The binder covered a largely helical surface of triosephosphate isomerase from an unclassified Cenarchaeum, where a stretch near the start of the chain lies beside the last helix and the tail that follows it. The binder was an 81-residue miniprotein that faced this surface mainly with its second and third helices. No design was made or tested, so all structures and binding effects here are computed predictions.

Target sequence: MLLINCKNYTNMSDNDTRNFVRGAHEVSRNSGTEIVISPPQHLLKWLTGLGINIMAQHVDTASPGSSTGHITPELLKNSGIYGTIINHSEHRIPPDDIKKTIHTLKELKMVSVVCTQSVDETIMCARMRPDYVAIEPPELIGTGKSISTQQPTLIRDARSGMNKLDTHTRLLCGAGIVNGRDVSAALRLGASGVLVASGVVKVDEPLQVLEELADVFVHQPEEK

Starting binder: GFEEFVRSLEGKLSPLMLRRIRILAGQRARVRARARAGIRNELAKISARMFERLYPRILERAGERLPPAETERLRELIDAA

Computed backbone of the complex, before any changes:
Amino acid sequence: MLLINCKNYTNMSDNDTRNFVRGAHEVSRNSGTEIVISPPQHLLKWLTGLGINIMAQHVDTASPGSSTGHITPELLKNSGIYGTIINHSEHRIPPDDIKKTIHTLKELKMVSVVCTQSVDETIMCARMRPDYVAIEPPELIGTGKSISTQQPTLIRDARSGMNKLDTHTRLLCGAGIVNGRDVSAALRLGASGVLVASGVVKVDEPLQVLEELADVFVHQPEEK
Amino acid sequence: GFEEFVRSLEGKLSPLMLRRIRILAGQRARVRARARAGIRNELAKISARMFERLYPRILERAGERLPPAETERLRELIDAA
């Protein structure tokens, strides 16, 4: 999985973001790479139906009904939203809320991506059996210095720790990813994909960077 | 044709490589259809760039597992897509 977290940057207009999603669909079908986009939350429903699975950046634990101002996963499901990121470093939530949210998402058949800051947190969250955990050391987020070059042992140790668990949870890694070499290194270390933000969305040619990252998945060595 | 030949490669190439080959042939067909229609938008440019990068590398990797005659036949069928 190549997961693009748009965050809430203002360099791309709403229409620029929609054009990016349309281009991402073209990249995905030409490479066979699974590309998922997590756009600014006000655009979620508007960006569905363009051939790319759309994820929320966060959901709350509140149920539909008397939940003014809360983002409920049930209502996002009704809008065709594929899943959500939770517990990103920019919006951390308590472990009990992580567990509760994973349970709700499973009942709704929505995909969960739980962000973590360390190997220990990755193992703790993987025991809750989300679809993905995404390890991102906070000191590398937004730096352009990738986890795969700066802290490769984190990826390897997370993969190894997760292999001891009875779960199908897959590992993503993120923080500082800016080119295909960063992605290639992450996959060699045992990640099933990457989470990328500014390295794709805050550059002059986001779709050309996206192509470079997607190409890496096409050229991955086959496992024996 | 193409699909009959690709099925004949089962057991010689992995299912993942066969999937990559089918995607590549479909990509070739889309690039050609857009060129014949005079379509030169951003999506057409993405497809063309990606085909130019992916085709020689996928063919090289397939050729590591195939006899030269079958590699050349694969090249001919993709080029004719």
């Amino acid at each position: 999985m190549l997961l693009i977290n748009c965050k809430n940057y203002t360099n791309m207009s709403d229409n620029d973001t929609r054009n990016f999603v349309r281009g991402a669909h073209e990249v995905s079908r030409n490479s066979g790479t699974e590309i998922v986009i997590s756009p600014p939350q006000h655009l979620l429903k508007w960006l569905t139906g363009l051939g790319i699975n759309i994820m929320a950046q966060h959901v709350d634990t509140a149920s539909p009904g008397s939940s003014t101002g809360h983002i409920t996963p049930e209502l996002l499901k009704n809008s065709g939203i594929y899943g959500t990121i939770i517990n990103h470093s920019e919006h951390r939530i308590p472990p009990d809320d992580i567990k509760k949210t994973i349970h709700t998402l499973k009942e709704l058949k929505m995909v969960s991506v739980v962000c973590t800051q360390s190997v220990d947190e990755t193992i703790m969250c993987a025991r809750m059996r989300p679809d993905y955990v995404a390890i991102e050391p906070p000191e590398l987020i937004g730096t352009g210095k990738s986890i795969s070059t700066q802290q490769p042992t984190l990826i390897r140790d997370a993969r190894s720790g997760m292999n001891k668990l009875d779960t199908h949870t897959r590992l993503l890694c993120g923080a500082g990813i800016v080119n295909g070499r960063d992605v290639s290194a992450a996959l060699r270390l045992g990640a099933s994909g990457v989470l990328v933000a500014s390295g794709v969305v805050k550059v002059d040619e986001p779709l050309q960077v996206l192509e470079e990252l997607a190409d890496v998945f096409v050229h991955q060595p086959e496992e024996k | 044709g193409f699909e009959e030949f690709v099925r004949s490669l089962e057991g010689k190439l992995s299912p993942l490589m066969l999937r990559r080959i089918r995607i590549l042939a479909g990509q070739r067909a889309r690039v050609r259809a857009r060129a014949r229609a005079g379509i030169r938008n951003e999506l057409a440019k993405i497809s063309a760039r990606m085909f130019e990068r992916l085709y020689p590398r996928i063919l090289e990797r397939a050729g590591e597992r195939l006899p030269p005659a079958e590699t050349e036949r694969l090249r001919e069928l993709i080029d004719a897509a």

Each candidate was built on, and compared with, the incumbent, meaning the best design so far. Mutations always refer to the binder.

## Candidate 1: I46→R

I46, on the third helix, packed against target G23, E26, V27, L207 and E211. The prediction for I46→R was a large regression from the incumbent. No reliable bound arrangement emerged. Despite the nearby glutamates, a long, charged arginine probably suited this partly hydrophobic hollow poorly.

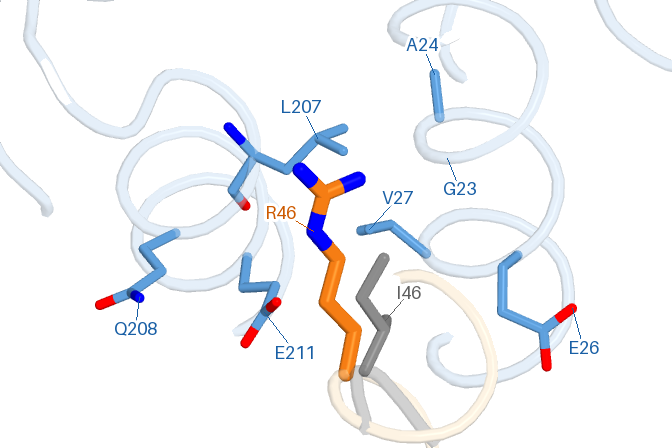
I46→R laid onto the earlier design's pose near target G23, E26, V27, L207 and E211, with the old side chain gray, the new one orange and target residues blue. Dashes in these pictures mark polar contacts in a single prediction; a bond that most other predictions lack is treated as absent in the text.

## Candidate 2: R53→I

R53, on the third helix, formed salt bridges with target E211 and D215. After R53→I, the binder was predicted to bind much more loosely. Isoleucine only grazed D215, and binder L43 lost contact with target E26. Binder R57 picked up a salt bridge to D215, but this apparently could not replace a positive charge set between the acids.

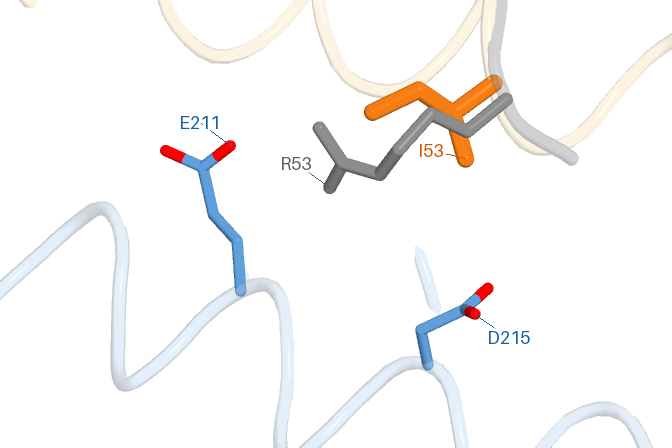
R53→I beside target E211 and D215.

## Candidate 3: S47→D + M50→F

On the third helix, S47 hydrogen-bonded to target E26 and N30, while M50 packed against target V27, N30, S31 and E211. With S47→D + M50→F, the expected result was a large loss of binding. The complex could not be modelled with confidence. Aspartate may have repelled E26, or the rigid ring may have fitted worse than flexible methionine; the effects were not separated.

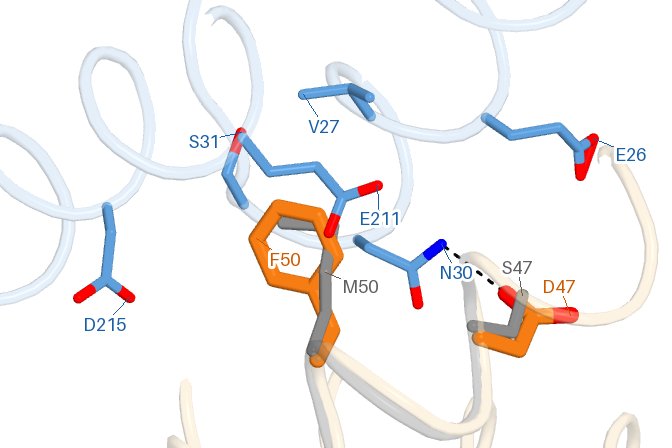
S47→D + M50→F among target E26, V27, N30, S31 and E211.

## Candidate 4: Q27→E

Q27, on the second helix, rested against target N30. Q27→E left a weaker predicted binder. Glutamate kept that contact and formed a salt bridge with target R29, but lay close to target E26, and binder R30 lost its hydrogen bond to N30. Repulsion and the lost bond plausibly outweighed the new pairing.

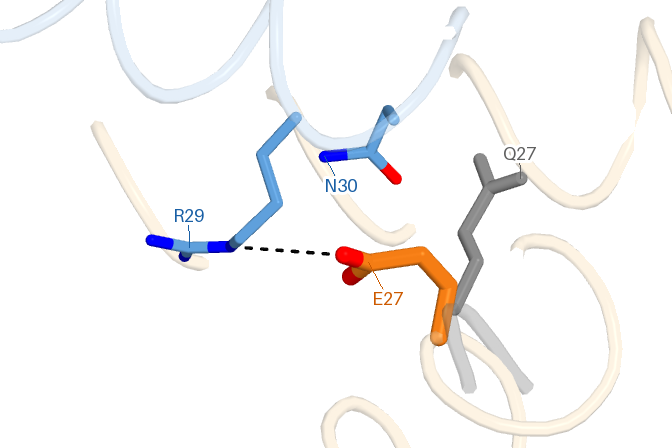
Q27→E beside target R29 and N30.

## Candidate 5: L16→A

L16, on the second helix, only brushed target E222. L16→A brought essentially no predicted change from the incumbent and was not retained. Alanine made no persistent contact with the target, suggesting that the leucine had contributed little.

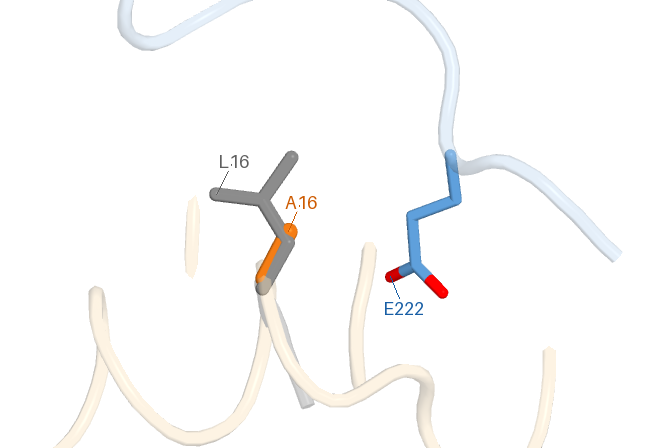
L16→A near target E222.

## Candidate 6: I46→S + I58→Y

I46 occupied the hollow beside target V27 and L207, and I58, farther along the third helix, packed on target V218. After I46→S + I58→Y, the computed binding was far looser. No dependable placement was found. A small, polar serine would probably leave the hollow underfilled, although the tyrosine could have shared responsibility.

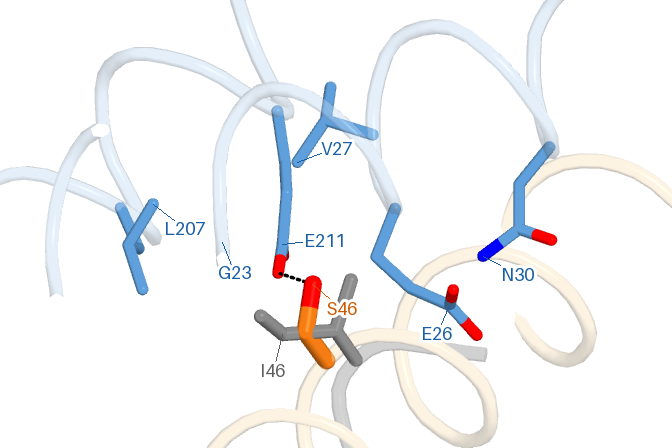
I46→S near target G23, E26, V27, L207 and E211.

## Candidate 7: R57→Q

R57, on the third helix, lay against target H219. R57→Q was expected to make little difference to binding, and the incumbent stayed. Glutamine preserved the packing and added a hydrogen bond to H219, so a positive charge seemed unnecessary here.

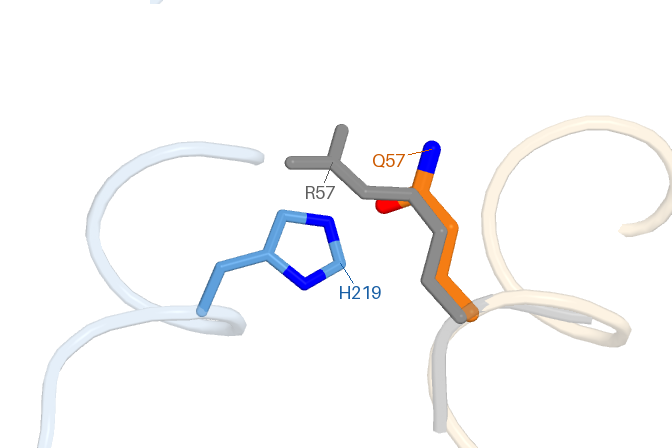
R57→Q beside target H219.

## Candidate 8: S47→V

The hydroxyl of S47 hydrogen-bonded to target E26 and N30. S47→V made the binder weaker in the prediction. Valine packed on N30 but could form neither bond, the likeliest cause. Neighboring contacts also shifted: binder I23 and Q27 stopped packing on N30, and binder R30 on target R29. Binder Q27 instead bonded to the N30 backbone, while binder R20 and R49 reached target H219 and Q208, respectively.

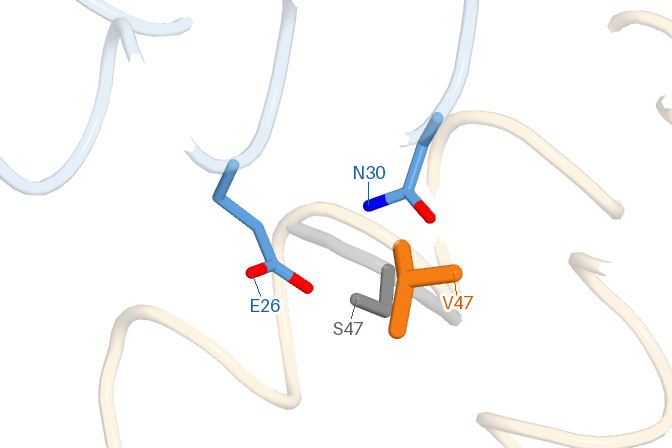
S47→V beside target E26 and N30.

## Candidate 9: R19→K

R19, on the second helix, made only glancing contact with target G32. For R19→K, predicted binding was about level with the incumbent, which remained in place. Lysine had no lasting target contact, consistent with a peripheral position where either basic residue would serve.

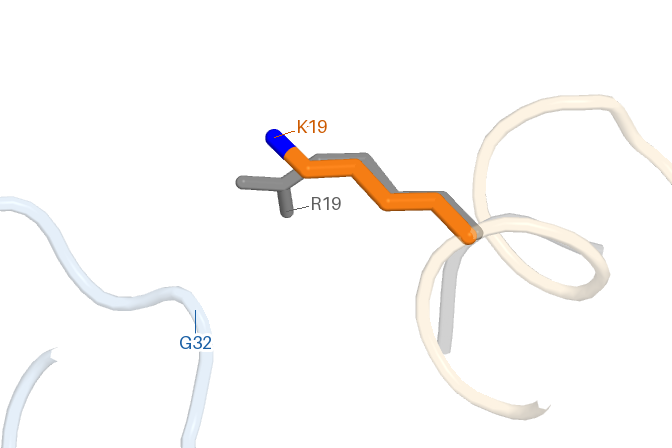
R19→K near target G32.

## Candidate 10: R49→G

R49, on the third helix, formed a salt bridge with target E211. After R49→G, the binder was expected to hold much more loosely. Its position on the target became uncertain. Glycine removed the charge and also tends to destabilize helices, and either effect could have mattered.

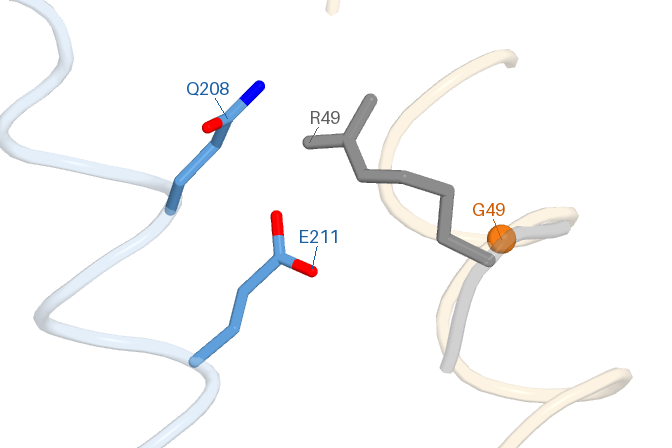
R49→G near target Q208 and E211.

## Candidate 11: R49→L + R53→H

R49 and R53 both paired with target E211, and R53 also with D215. The predicted result of R49→L + R53→H was a severe loss of binding. No convincing complex was obtained. Leucine is uncharged and histidine is short and mostly neutral, so the acidic patch probably lost its partners, in keeping with the earlier single mutations at these positions.

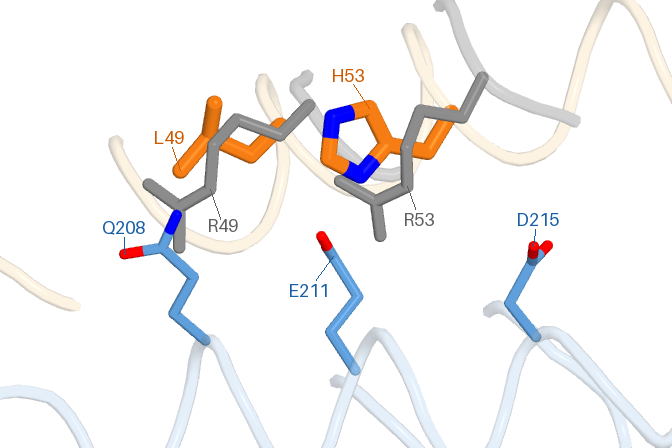
R49→L + R53→H near target Q208, E211 and D215.

## Candidate 12: I58→Y

I58 packed against the hydrophobic side chain of target V218. I58→Y alone left the binder weaker, as modelled. Tyrosine still packed on V218 and added a hydrogen bond to its backbone, so the contacts did not explain the decline. It was milder than in candidate 6, suggesting that I46→S had added to the loss there.

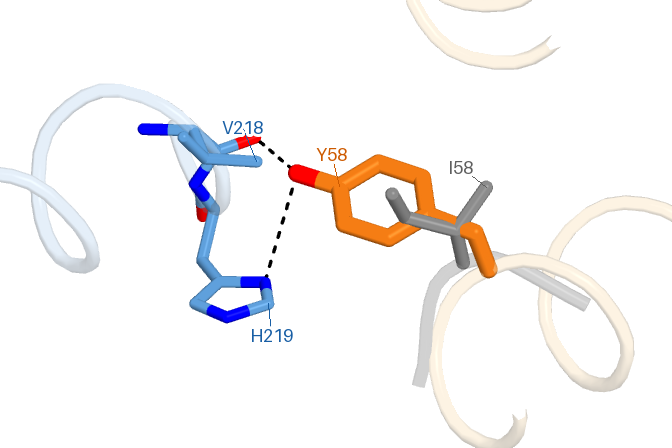
I58→Y beside target V218 and H219.

## Candidate 13: M50→P

M50 spanned the middle of the site, touching target V27, N30, S31 and E211. M50→P was computed to be a major regression from the incumbent. It gave no trustworthy binding geometry. Proline lacks both methionine's reach and a backbone amide hydrogen, so it probably removed packing and distorted the third helix.

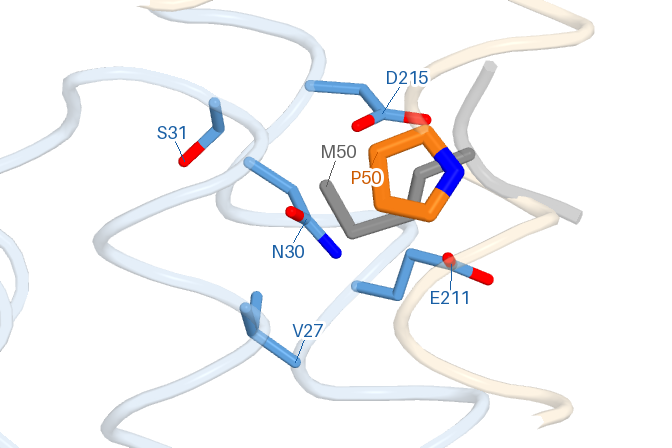
M50→P among target V27, N30, S31 and E211.

## Candidate 14: S14→Y + R34→H

S14, in a loop, hydrogen-bonded to target E222. R34, on the second helix, formed a salt bridge with target E26 while lying near the like-charged target R29. After S14→Y + R34→H, predicted binding was far weaker. The binder could not be placed reliably. Polar links at opposite ends of the site may have been disrupted, but neither mutation was tried alone.

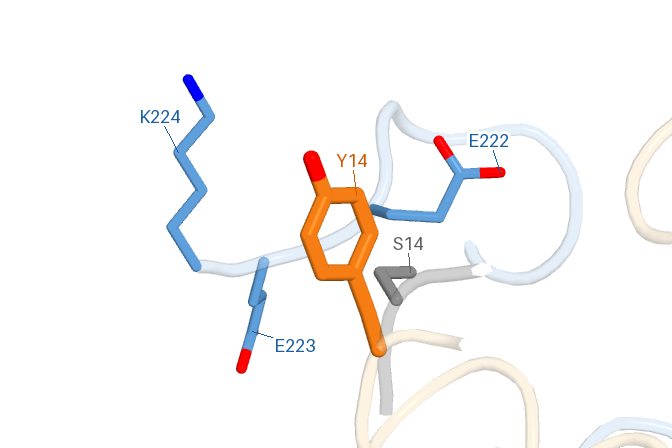
S14→Y near target E222, E223 and K224.

## Candidate 15: R19→K + L54→N

R19 skimmed target G32, while L54, on the third helix, packed against target D215, V218 and H219. With R19→K + L54→N, the expected result was an improvement in binding, and this candidate became the incumbent. Lysine remained marginal, but asparagine hydrogen-bonded to H219. Binder E42 and R49 also gained packing on target L207 and Q208, respectively. Since R19→K alone had been neutral, L54→N was the likely cause, perhaps because an amide suited the polar neighbors better than leucine.

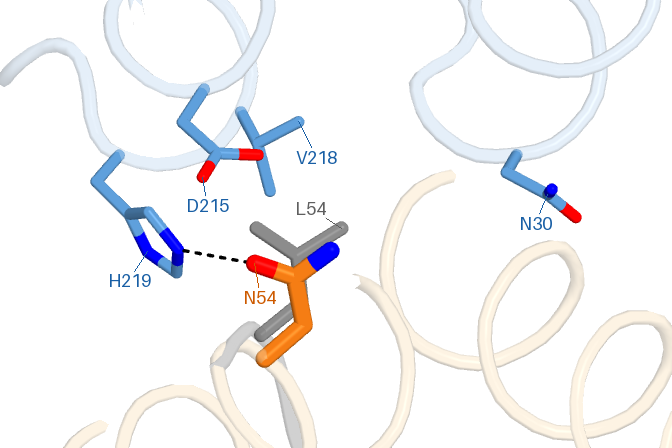
L54→N beside target D215, V218 and H219.

## Candidate 16: Q27→V

In the new incumbent, Q27 still packed against target N30. Q27→V yielded a much stronger predicted binder and was carried forward. Valine likewise packed on N30. Binder R20 gained a hydrogen bond to the backbone of target F217 and binder I58 regained packing on V218, while binder E42 and I46 lost contact with target L207 and V27, respectively. These shifts did not clearly explain so large a gain. A compact, neutral side chain may have seated better here than glutamine or glutamate.

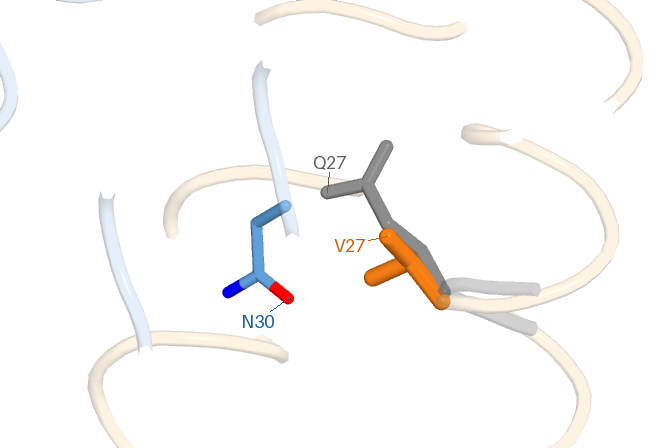
Q27→V beside target N30.

## Candidate 17: R20→K + R49→Y

R20, on the second helix, hydrogen-bonded to the backbone of target F217, V218 and Q220 and packed on V218. R49 packed on target Q208 and paired with E211. The prediction for R20→K + R49→Y was a steep regression from the incumbent. Lysine kept only the V218 interactions, and tyrosine scarcely reached E211. Binder R53 also lost its bridge to E211, and binder I46 its packing on target G23 and E26. Losing arginine's branched hydrogen-bond donors at one site and its charge at the other could each have contributed.

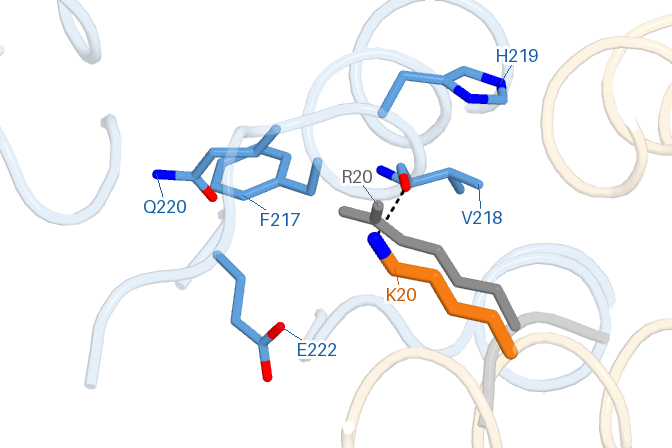
R20→K beside target F217, V218 and Q220.

## Candidate 18: M17→F

M17, on the second helix, packed against target E222. After M17→F, the binder was predicted to bind much as before, and the mutation was not adopted. Phenylalanine made only slight contact with E222, and binder I58 lost its packing on target V218. This edge of the interface appeared tolerant of the change.

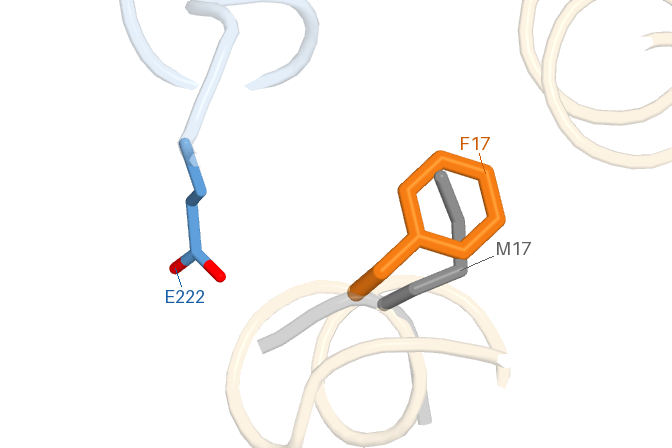
M17→F near target E222.

## Final design and requirements of the site

The best design was candidate 16, carrying R19→K + Q27→V + L54→N. It was predicted to bind far better than the starting design, with a confidently modelled interface.

Final binder: GFEEFVRSLEGKLSPLMLKRIRILAGVRARVRARARAGIRNELAKISARMFERNYPRILERAGERLPPAETERLRELIDAA

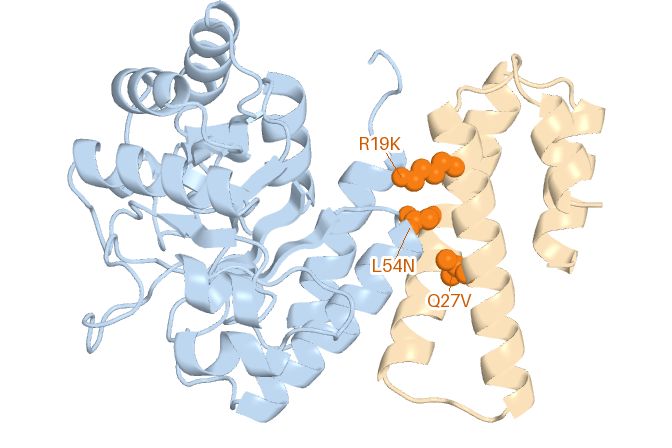
The final complex, with the target pale blue, the binder pale orange and side chains that differ from the start shown as orange spheres.

The predictions favored an interface built around the binder's third helix: hydrophobic isoleucine at 46 beside target G23 and L207, a small hydrogen-bonding serine at 47 facing target E26 and N30, and arginines at 49 and 53 against the acidic E211 and D215. Methionine at 50 packed between these groups, although the evidence for it came only from proline and a double mutation.

Gains were predicted with a compact, nonpolar valine at binder position 27, against target N30, and with asparagine at 54, which in the final model hydrogen-bonded to target D215 and H219. Isoleucine was preferred to tyrosine at 58. Binder R20, bonded to the backbone at the end of the target's last helix, appeared worth keeping, as did S14 and R34, though each was changed only alongside another residue. Positions 16, 17, 19 and 57 tolerated the substitutions tried.

The predictions argued against a charged or small polar residue at 46, removing the positive charge at 49 or 53, losing the hydroxyl at 47, adding an acid near target E26, and putting glycine or proline in the middle of the third helix.